# Recognition of ZapA by a helical minibinder

The target is ZapA, a bacterial cell division protein, here from a Blastocatellia bacterium.

Target sequence: MRDPERPTELAEHLLSLAWSQAREVTDFEHVGRVLGNICLGLINISVGLRATYIEVEQLEYTINTLRQRIEKLETAARFQSVGPK

Starting binder, 94 residues: SEEDKENREYLISALKKLKKDFKDDPAAVQLFSILISALEAYDQPEEEGYISFIKIFNEAVDHKENTPDLDPLKRRALDILIVILEKYISAKLN

Predicted starting complex, target first:
């Protein structure tokens, strides 16, 4: 990741922090803190996945559009090669 | 504190939305359900909460065993939950 503040990188950071804190769990308040960081991490995974899913959908649309344009250009080139005298 | 409880309620609400977002991924839905149960158990009286944490610990271990291909970040979250519950349950036995 080039941007350390992206949701998936933030999620990984929160889970790493929760893992580090888990080694020091000695009372009930620490359980709550670690649990909170786990949950925040997973919430940020959802945000990152949603953004990625939208981006993939947009790319698929672009690819299909470009594919259609290439087919039209290839067809036009073949007609020029066959058609004109 | 009241602020801390409000924060946990926010997290529960967000996890319930995640269950909807991931409705086609039963392994993720179960993980989110386990975390919701843990957040709810945290606010129970100590004796009820402890019993709930034992149940949640067993559910988390079972889920880990039944989903070996769980997404790496979700599996990591499940592992951390198992560790903190194991440590808390063990500390109370002493």
């Amino acid at each position: 990741m080039r941007d350390p503040e992206r949701p998936t990188e933030l999620a990984e950071h929160l889970l790493s922090l929760a893992w580090s804190q888990a080694r020091e769990v000695t009372d009930f308040e620490h359980v709550g803190r670690v649990l909170g960081n786990i949950c925040l991490g997973l919430i940020n995974i959802s945000v990152g996945l949603r953004a990625t899913y939208i981006e993939v959908e947009q790319l698929e649309y672009t690819i299909n559009t470009l594919r259609q344009r290439i087919e039209k250009l290839e067809t036009a080139a073949r007609f020029q090669s066959v058609g004109p005298k | 504190s009241e602020e801390d409880k409000e924060n946990r309620e926010y997290l529960i609400s967000a996890l319930k939305k995640l269950k909807k977002d991931f409705k086609d991924d039963p392994a993720a839905v179960q993980l989110f359900s386990i975390l919701i149960s843990a957040l709810e158990a945290y606010d129970q009286p100590e004796e009820e909460g402890y019993i709930s944490f034992i149940k949640i610990f067993n559910e988390a271990v079972d889920h880990k065993e039944n989903t070996p291909d769980l997404d790496p970040l979700k599996r990591r979250a499940l592992d951390i939950l198992i560790v903190i519950l194991e440590k808390y349950i063990s500390a109370k036995l002493n």

The site on ZapA spans two helices and the loop between them. Its surface is largely hydrophobic, including Leu15, Trp19, Phe28, Leu35, Ile38 and Leu42, with charged residues such as Glu12 and Arg50 alongside. The binder meets it with four helices.

Every structure and effect on binding described here is a computed estimate, and none has been measured. Each mutant is compared with the parent sequence, meaning the best design up to that point.

## Helix 4 and the hydrophobic face

With I80F, the binder is predicted to grip ZapA less well. In the parent sequence, binder Ile80 lies against target Leu15, Ala18, Trp19 and Ile38, bridging both helices. The mutant cannot be placed reliably on the target; a rigid aromatic ring may be too bulky for this space.

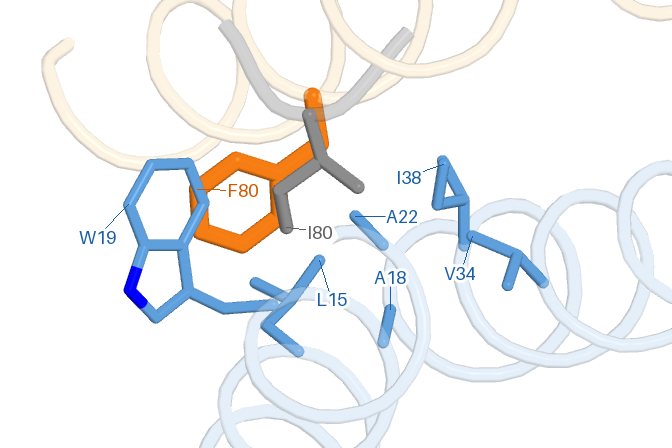
I80F near target Leu15, Trp19 and Ile38, with the old side chain in gray, the new one in orange and target residues in blue. These views use one predicted model apiece and draw its polar contacts as dashes; the text goes by what most predictions agree on, which may be fewer bonds.

The computed reading of I80F with Y88E is a large loss in affinity. The second edit replaces binder Tyr88, which covers target Phe28 and Val31, with a charged side chain, and again no dependable binding mode emerges. The deeper loss suggests that Y88E does further harm, at least alongside I80F.

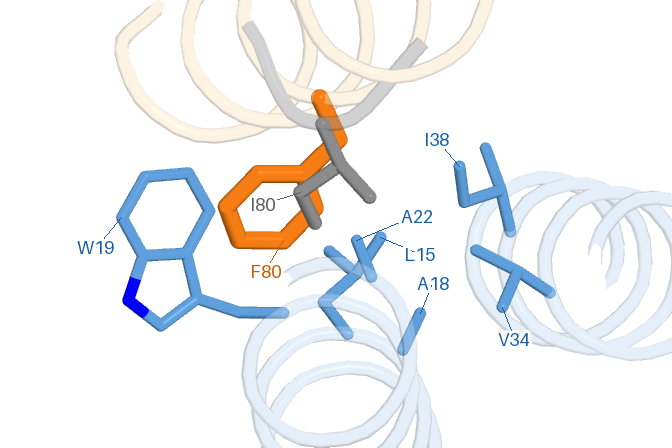
I80F in the double mutant, near target Leu15, Trp19 and Ile38.

Variant K74V, modelled against the target, shows about the same affinity. Valine rests on target Leu42, which the lysine only grazes, but elsewhere the salt bridge from binder Asp21 to target Arg50 disappears. Small gains and losses may cancel, and the edit is not kept.

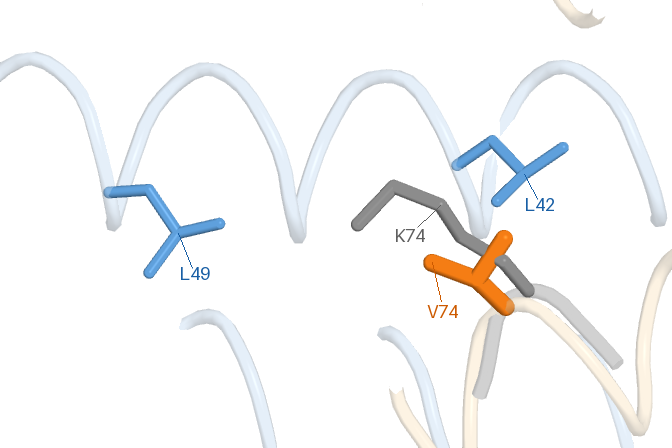
K74V beside target Leu42 and Leu49.

Carrying V83E, the binder is expected to attach about as firmly as before. Glutamate lies against target Trp19 as valine does, presumably through its methylene groups, so this position tolerates a charge. Binder Val83 stays.

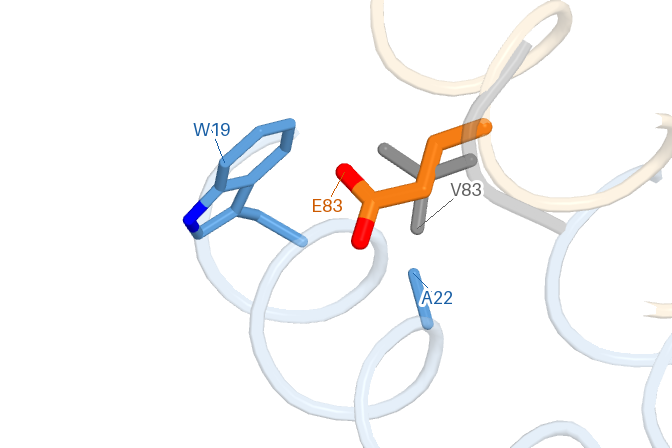
V83E beside target Trp19 and Ala22.

When binding is computed for R76G, the mutant roughly matches the parent sequence. Glycine gives up the arginine's contact with target Leu15, which suggests that this contact contributes little here. The arginine is retained.

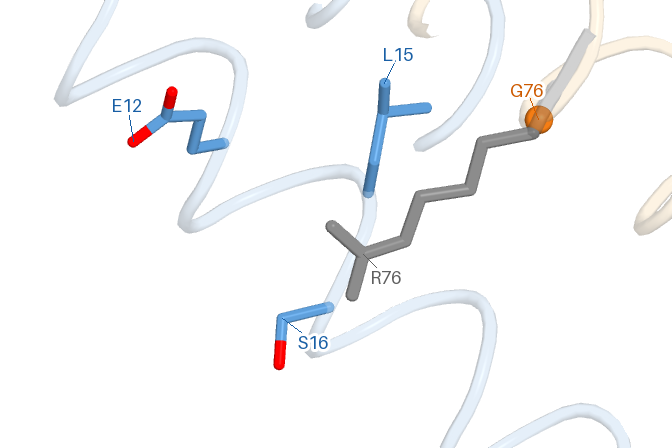
R76G near target Glu12, Leu15 and Ser16.

The binder with D79K is predicted to bind far less avidly. Binder Asp79 has no persistent contact with ZapA and the mutant's placement is uncertain, so contacts do not explain the loss. Reversing the charge might disturb the binder's own helix, which already carries several basic residues.

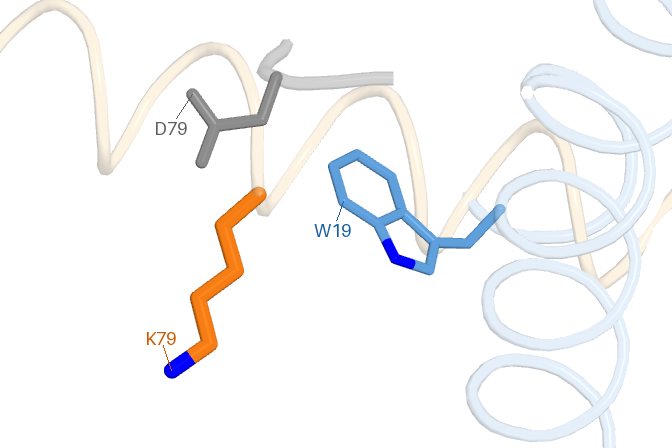
D79K near target Trp19, with the mutant laid onto the pose of the parent sequence.

## Helix 1 and target Arg50

With D21E, the binder is predicted to grip the target better. Both aspartate and glutamate form a salt bridge with target Arg50, so the partner is unchanged. The extra methylene plausibly lets the charges meet with less strain. D21E enters the parent sequence.

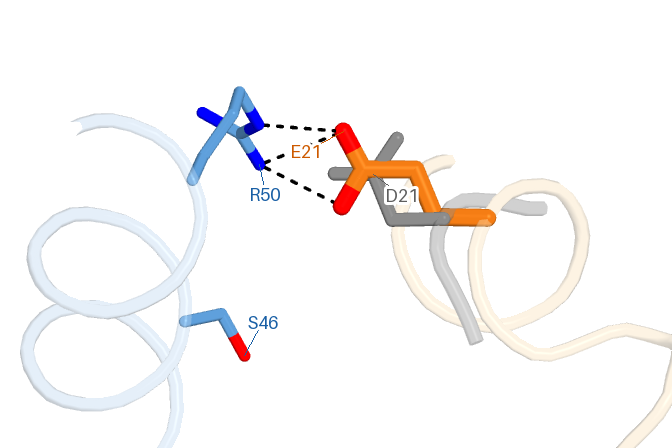
D21E beside target Ser46 and Arg50.

## Packing across the site

For E46K with I80E, the prediction reads as a loss in affinity. On binder helix 3, Lys46 makes closer contact with target Phe28 than the glutamate does. Binder Glu80 keeps the isoleucine's neighbours, but binder Leu35 leaves target Ile38 and binder Lys87 leaves target Val25. Burying a carboxylate among hydrophobic residues is a likely cost, although neither edit is tested alone.

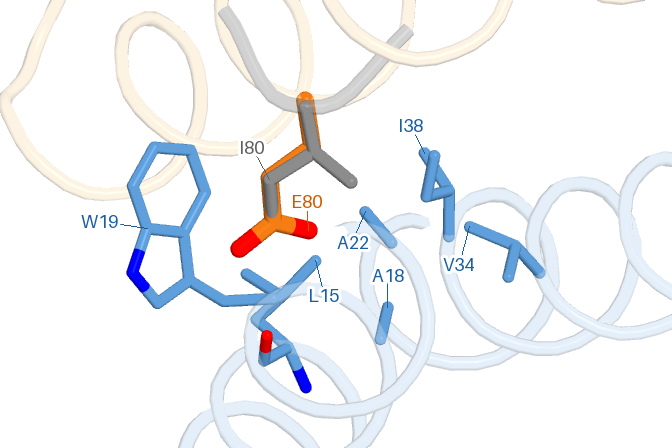
I80E among target Leu15, Ala18, Trp19 and Ile38.

Variant Y42F shows no real change in computed affinity. On binder helix 2, the ring still meets target Phe28 and Gly32 and now also reaches Val31. The hydroxyl appears dispensable, but the parent sequence keeps its tyrosine.

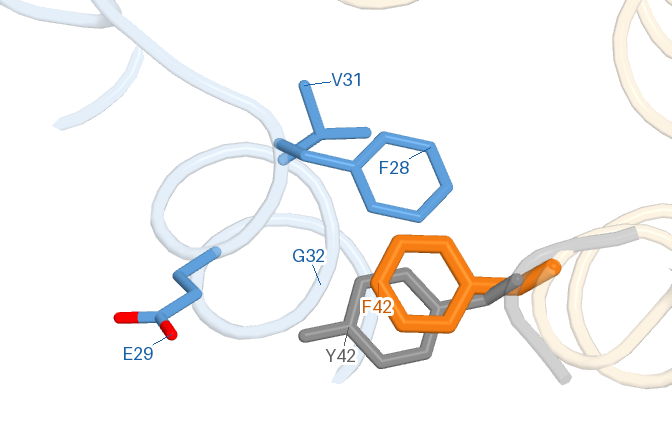
Y42F beside target Phe28, Val31 and Gly32.

Carrying L18Q, the binder is expected to hold on with similar firmness. Leu18, on binder helix 1, sits against target Ile43 and Ser46. Glutamine instead hydrogen bonds to that serine, while binder Leu15 picks up target Ile43. The exchange seems even and is not adopted.

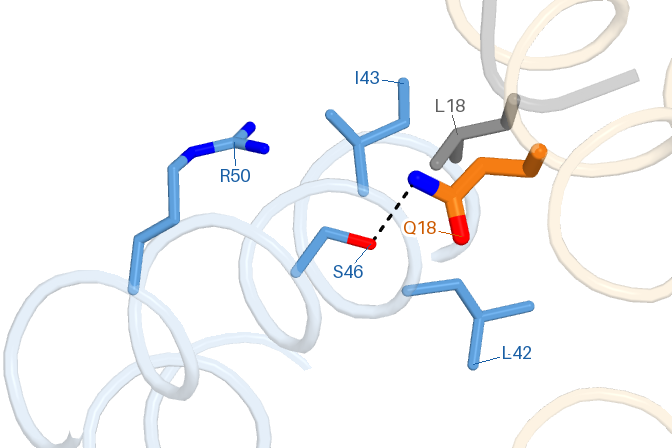
L18Q beside target Ile43 and Ser46.

## Helix 4 between the target helices

Binding computed for A77H is weaker than that of the parent sequence. The small binder Ala77 touches target Leu42. Histidine also reaches target Leu15 and Ile38 and hydrogen bonds to the Leu42 backbone, while binder Arg76 loses its hydrogen bond to target Ser16. The added contacts may reflect crowding where the helices approach closely.

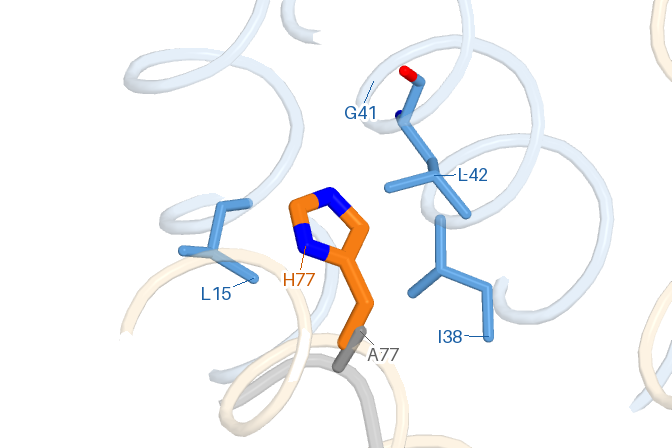
A77H among target Leu15, Ile38 and Leu42.

The binder with A41S and A77Q is predicted to bind much less avidly. In the parent sequence, Ala41 on helix 2 only brushes target Phe28, while binder Ala77 meets target Leu42. The mutant has no trustworthy placement. Crowding at position 77 would agree with the histidine result, but the serine may share responsibility.

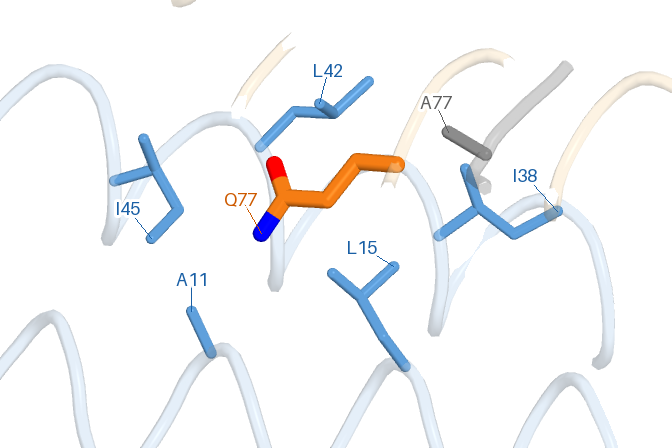
A77Q near target Leu15, Ile38 and Leu42.

With L73R, the modelled grip on the target improves. Binder Leu73 contacts target Leu15 and Ile45. Arginine keeps the Ile45 contact and forms a salt bridge with target Glu12, as binder Arg76 now does too. Its long aliphatic stem and charged tip appear to suit a spot where hydrophobic surface borders an acid. L73R is carried forward.

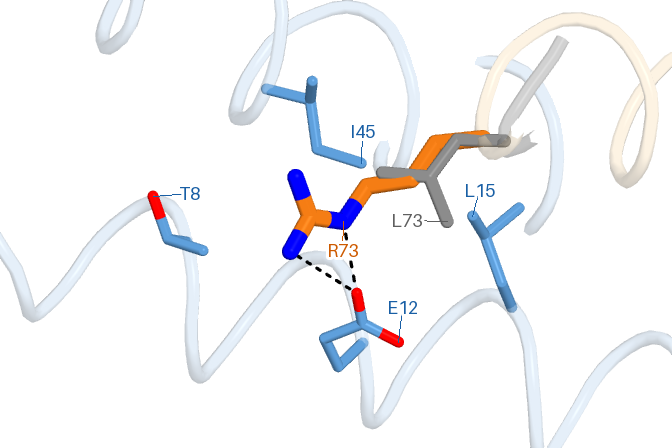
L73R near target Glu12, Leu15 and Ile45.

The computed reading of I80V with I84L is a gain in affinity. Binder Val80 preserves the contacts with target Ala18, Trp19 and Ile38. Binder Leu84 retains target Ala22, Val25, Val31 and Val34 and adds Leu35. Binder helices 1 and 2 also gain hydrophobic contacts, although Arg73 loses its salt bridge to target Glu12. The pair may let the surfaces settle together more closely, but neither edit can be credited alone. Both join the parent sequence.

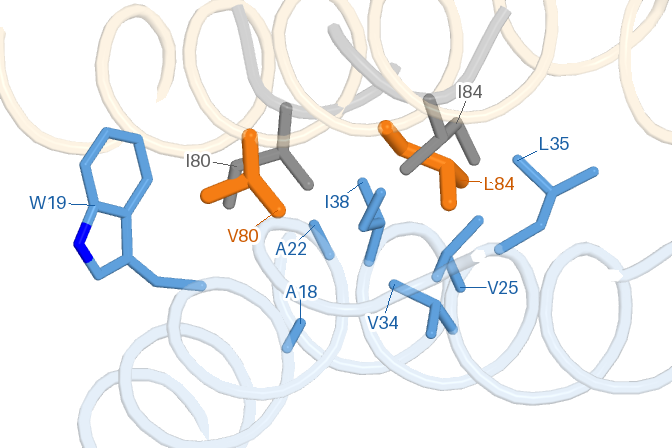
I80V and I84L among target Trp19, Ala22, Val34, Leu35 and Ile38.

## Helices 2 and 4 around target Leu42 and Trp19

Variant F32Y leaves predicted affinity about where it was. The ring on binder helix 2 stays against target Leu42, and its packing against target Ser46 becomes a hydrogen bond. That bond may only repay the cost of taking the hydroxyl out of water. Binder Phe32 remains.

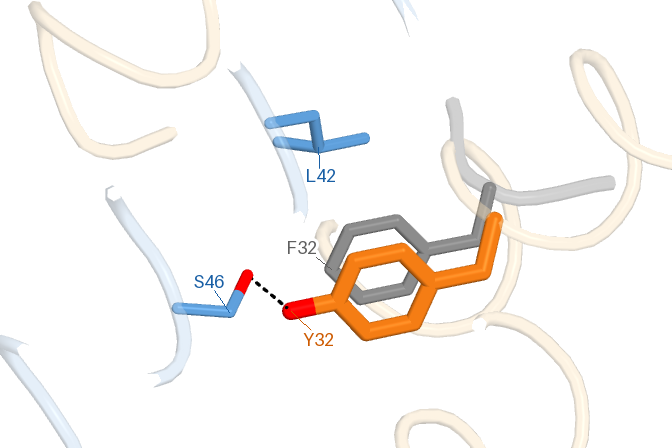
F32Y beside target Leu42 and Ser46.

Carrying L39T and K74F, the binder is expected to attach with much the same firmness. The shorter threonine largely withdraws from target Leu35 and Cys39, while phenylalanine extends the lysine's contact with target Leu42 to Ile45 and Leu49. The effects may offset each other, or both may be small. Neither edit is kept.

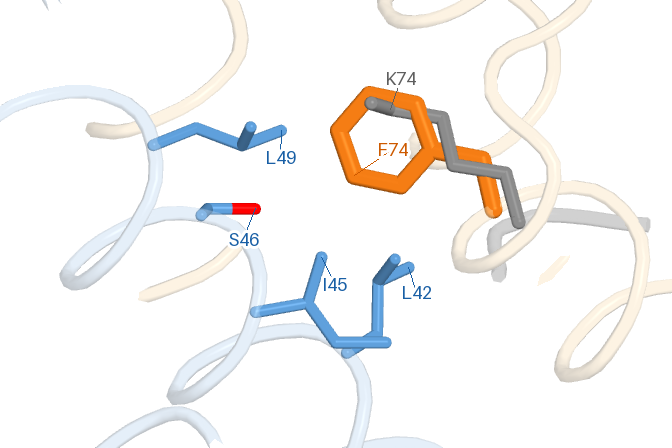
K74F near target Leu42, Ile45 and Leu49.

When binding is computed for D79N, it is about as strong as that of the parent sequence. Binder Asp79 now skims target Trp19, and asparagine makes no lasting contact. The negative charge seems unnecessary, so the earlier loss with D79K more likely reflects lysine's positive charge or length. The aspartate stays.

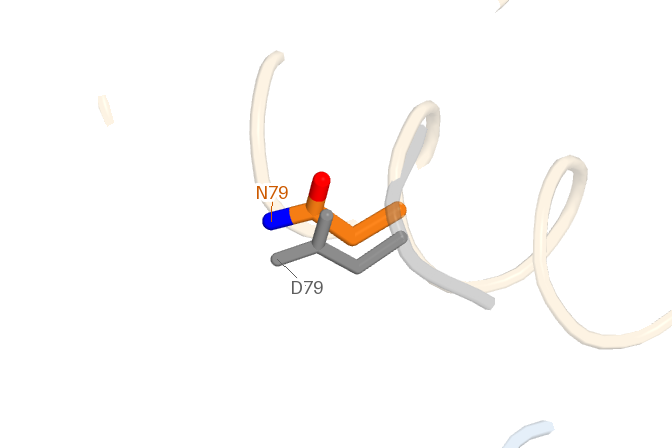
D79N, with no target residue close enough to be drawn.

## The whole interface

The best design carries D21E, L73R, I80V and I84L. It is predicted to bind far better than the starting binder, and its interface is modelled with confidence.

Final sequence: SEEDKENREYLISALKKLKKEFKDDPAAVQLFSILISALEAYDQPEEEGYISFIKIFNEAVDHKENTPDLDPRKRRALDVLIVLLEKYISAKLN

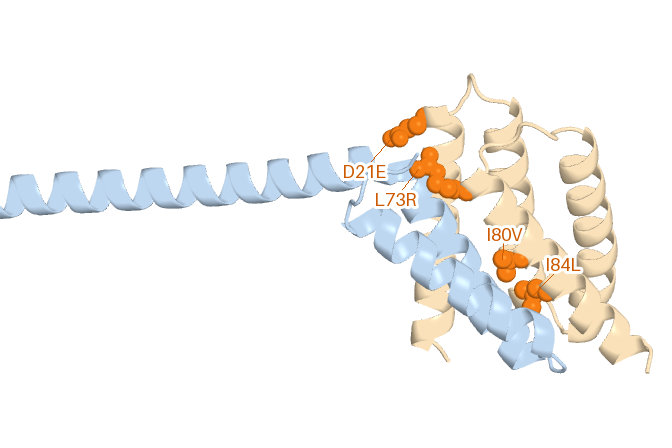
The final complex, with the target in pale blue, the binder in pale orange and the side chains that differ from the start as orange spheres.

The predictions favor a closely fitted hydrophobic centre on binder helix 4: a small alanine at 77 against target Leu42, and valine at 80 paired with leucine at 84 between the target helices. Around them, binder leucines 11, 15, 18, 35 and 39 line the target helix from Leu35 to Val47, and aromatic rings at binder positions 42, 53 and 88 cover target Phe28 and Val31. Several of these supporting positions are untested.

At the edges, the predictions favor long charged side chains: glutamate at binder position 21 for target Arg50, and arginine at 73, which still rests on target Ile45 although its salt bridge does not persist. Binder positions 18, 32, 42, 74, 76 and 83 accept the substitutions tried without clear benefit, even when a new hydrogen bond forms. The changes to avoid are bulk at 77, an aromatic ring at 80 and lysine at 79, and probably also glutamate at 80 or 88, each seen only in a double mutant.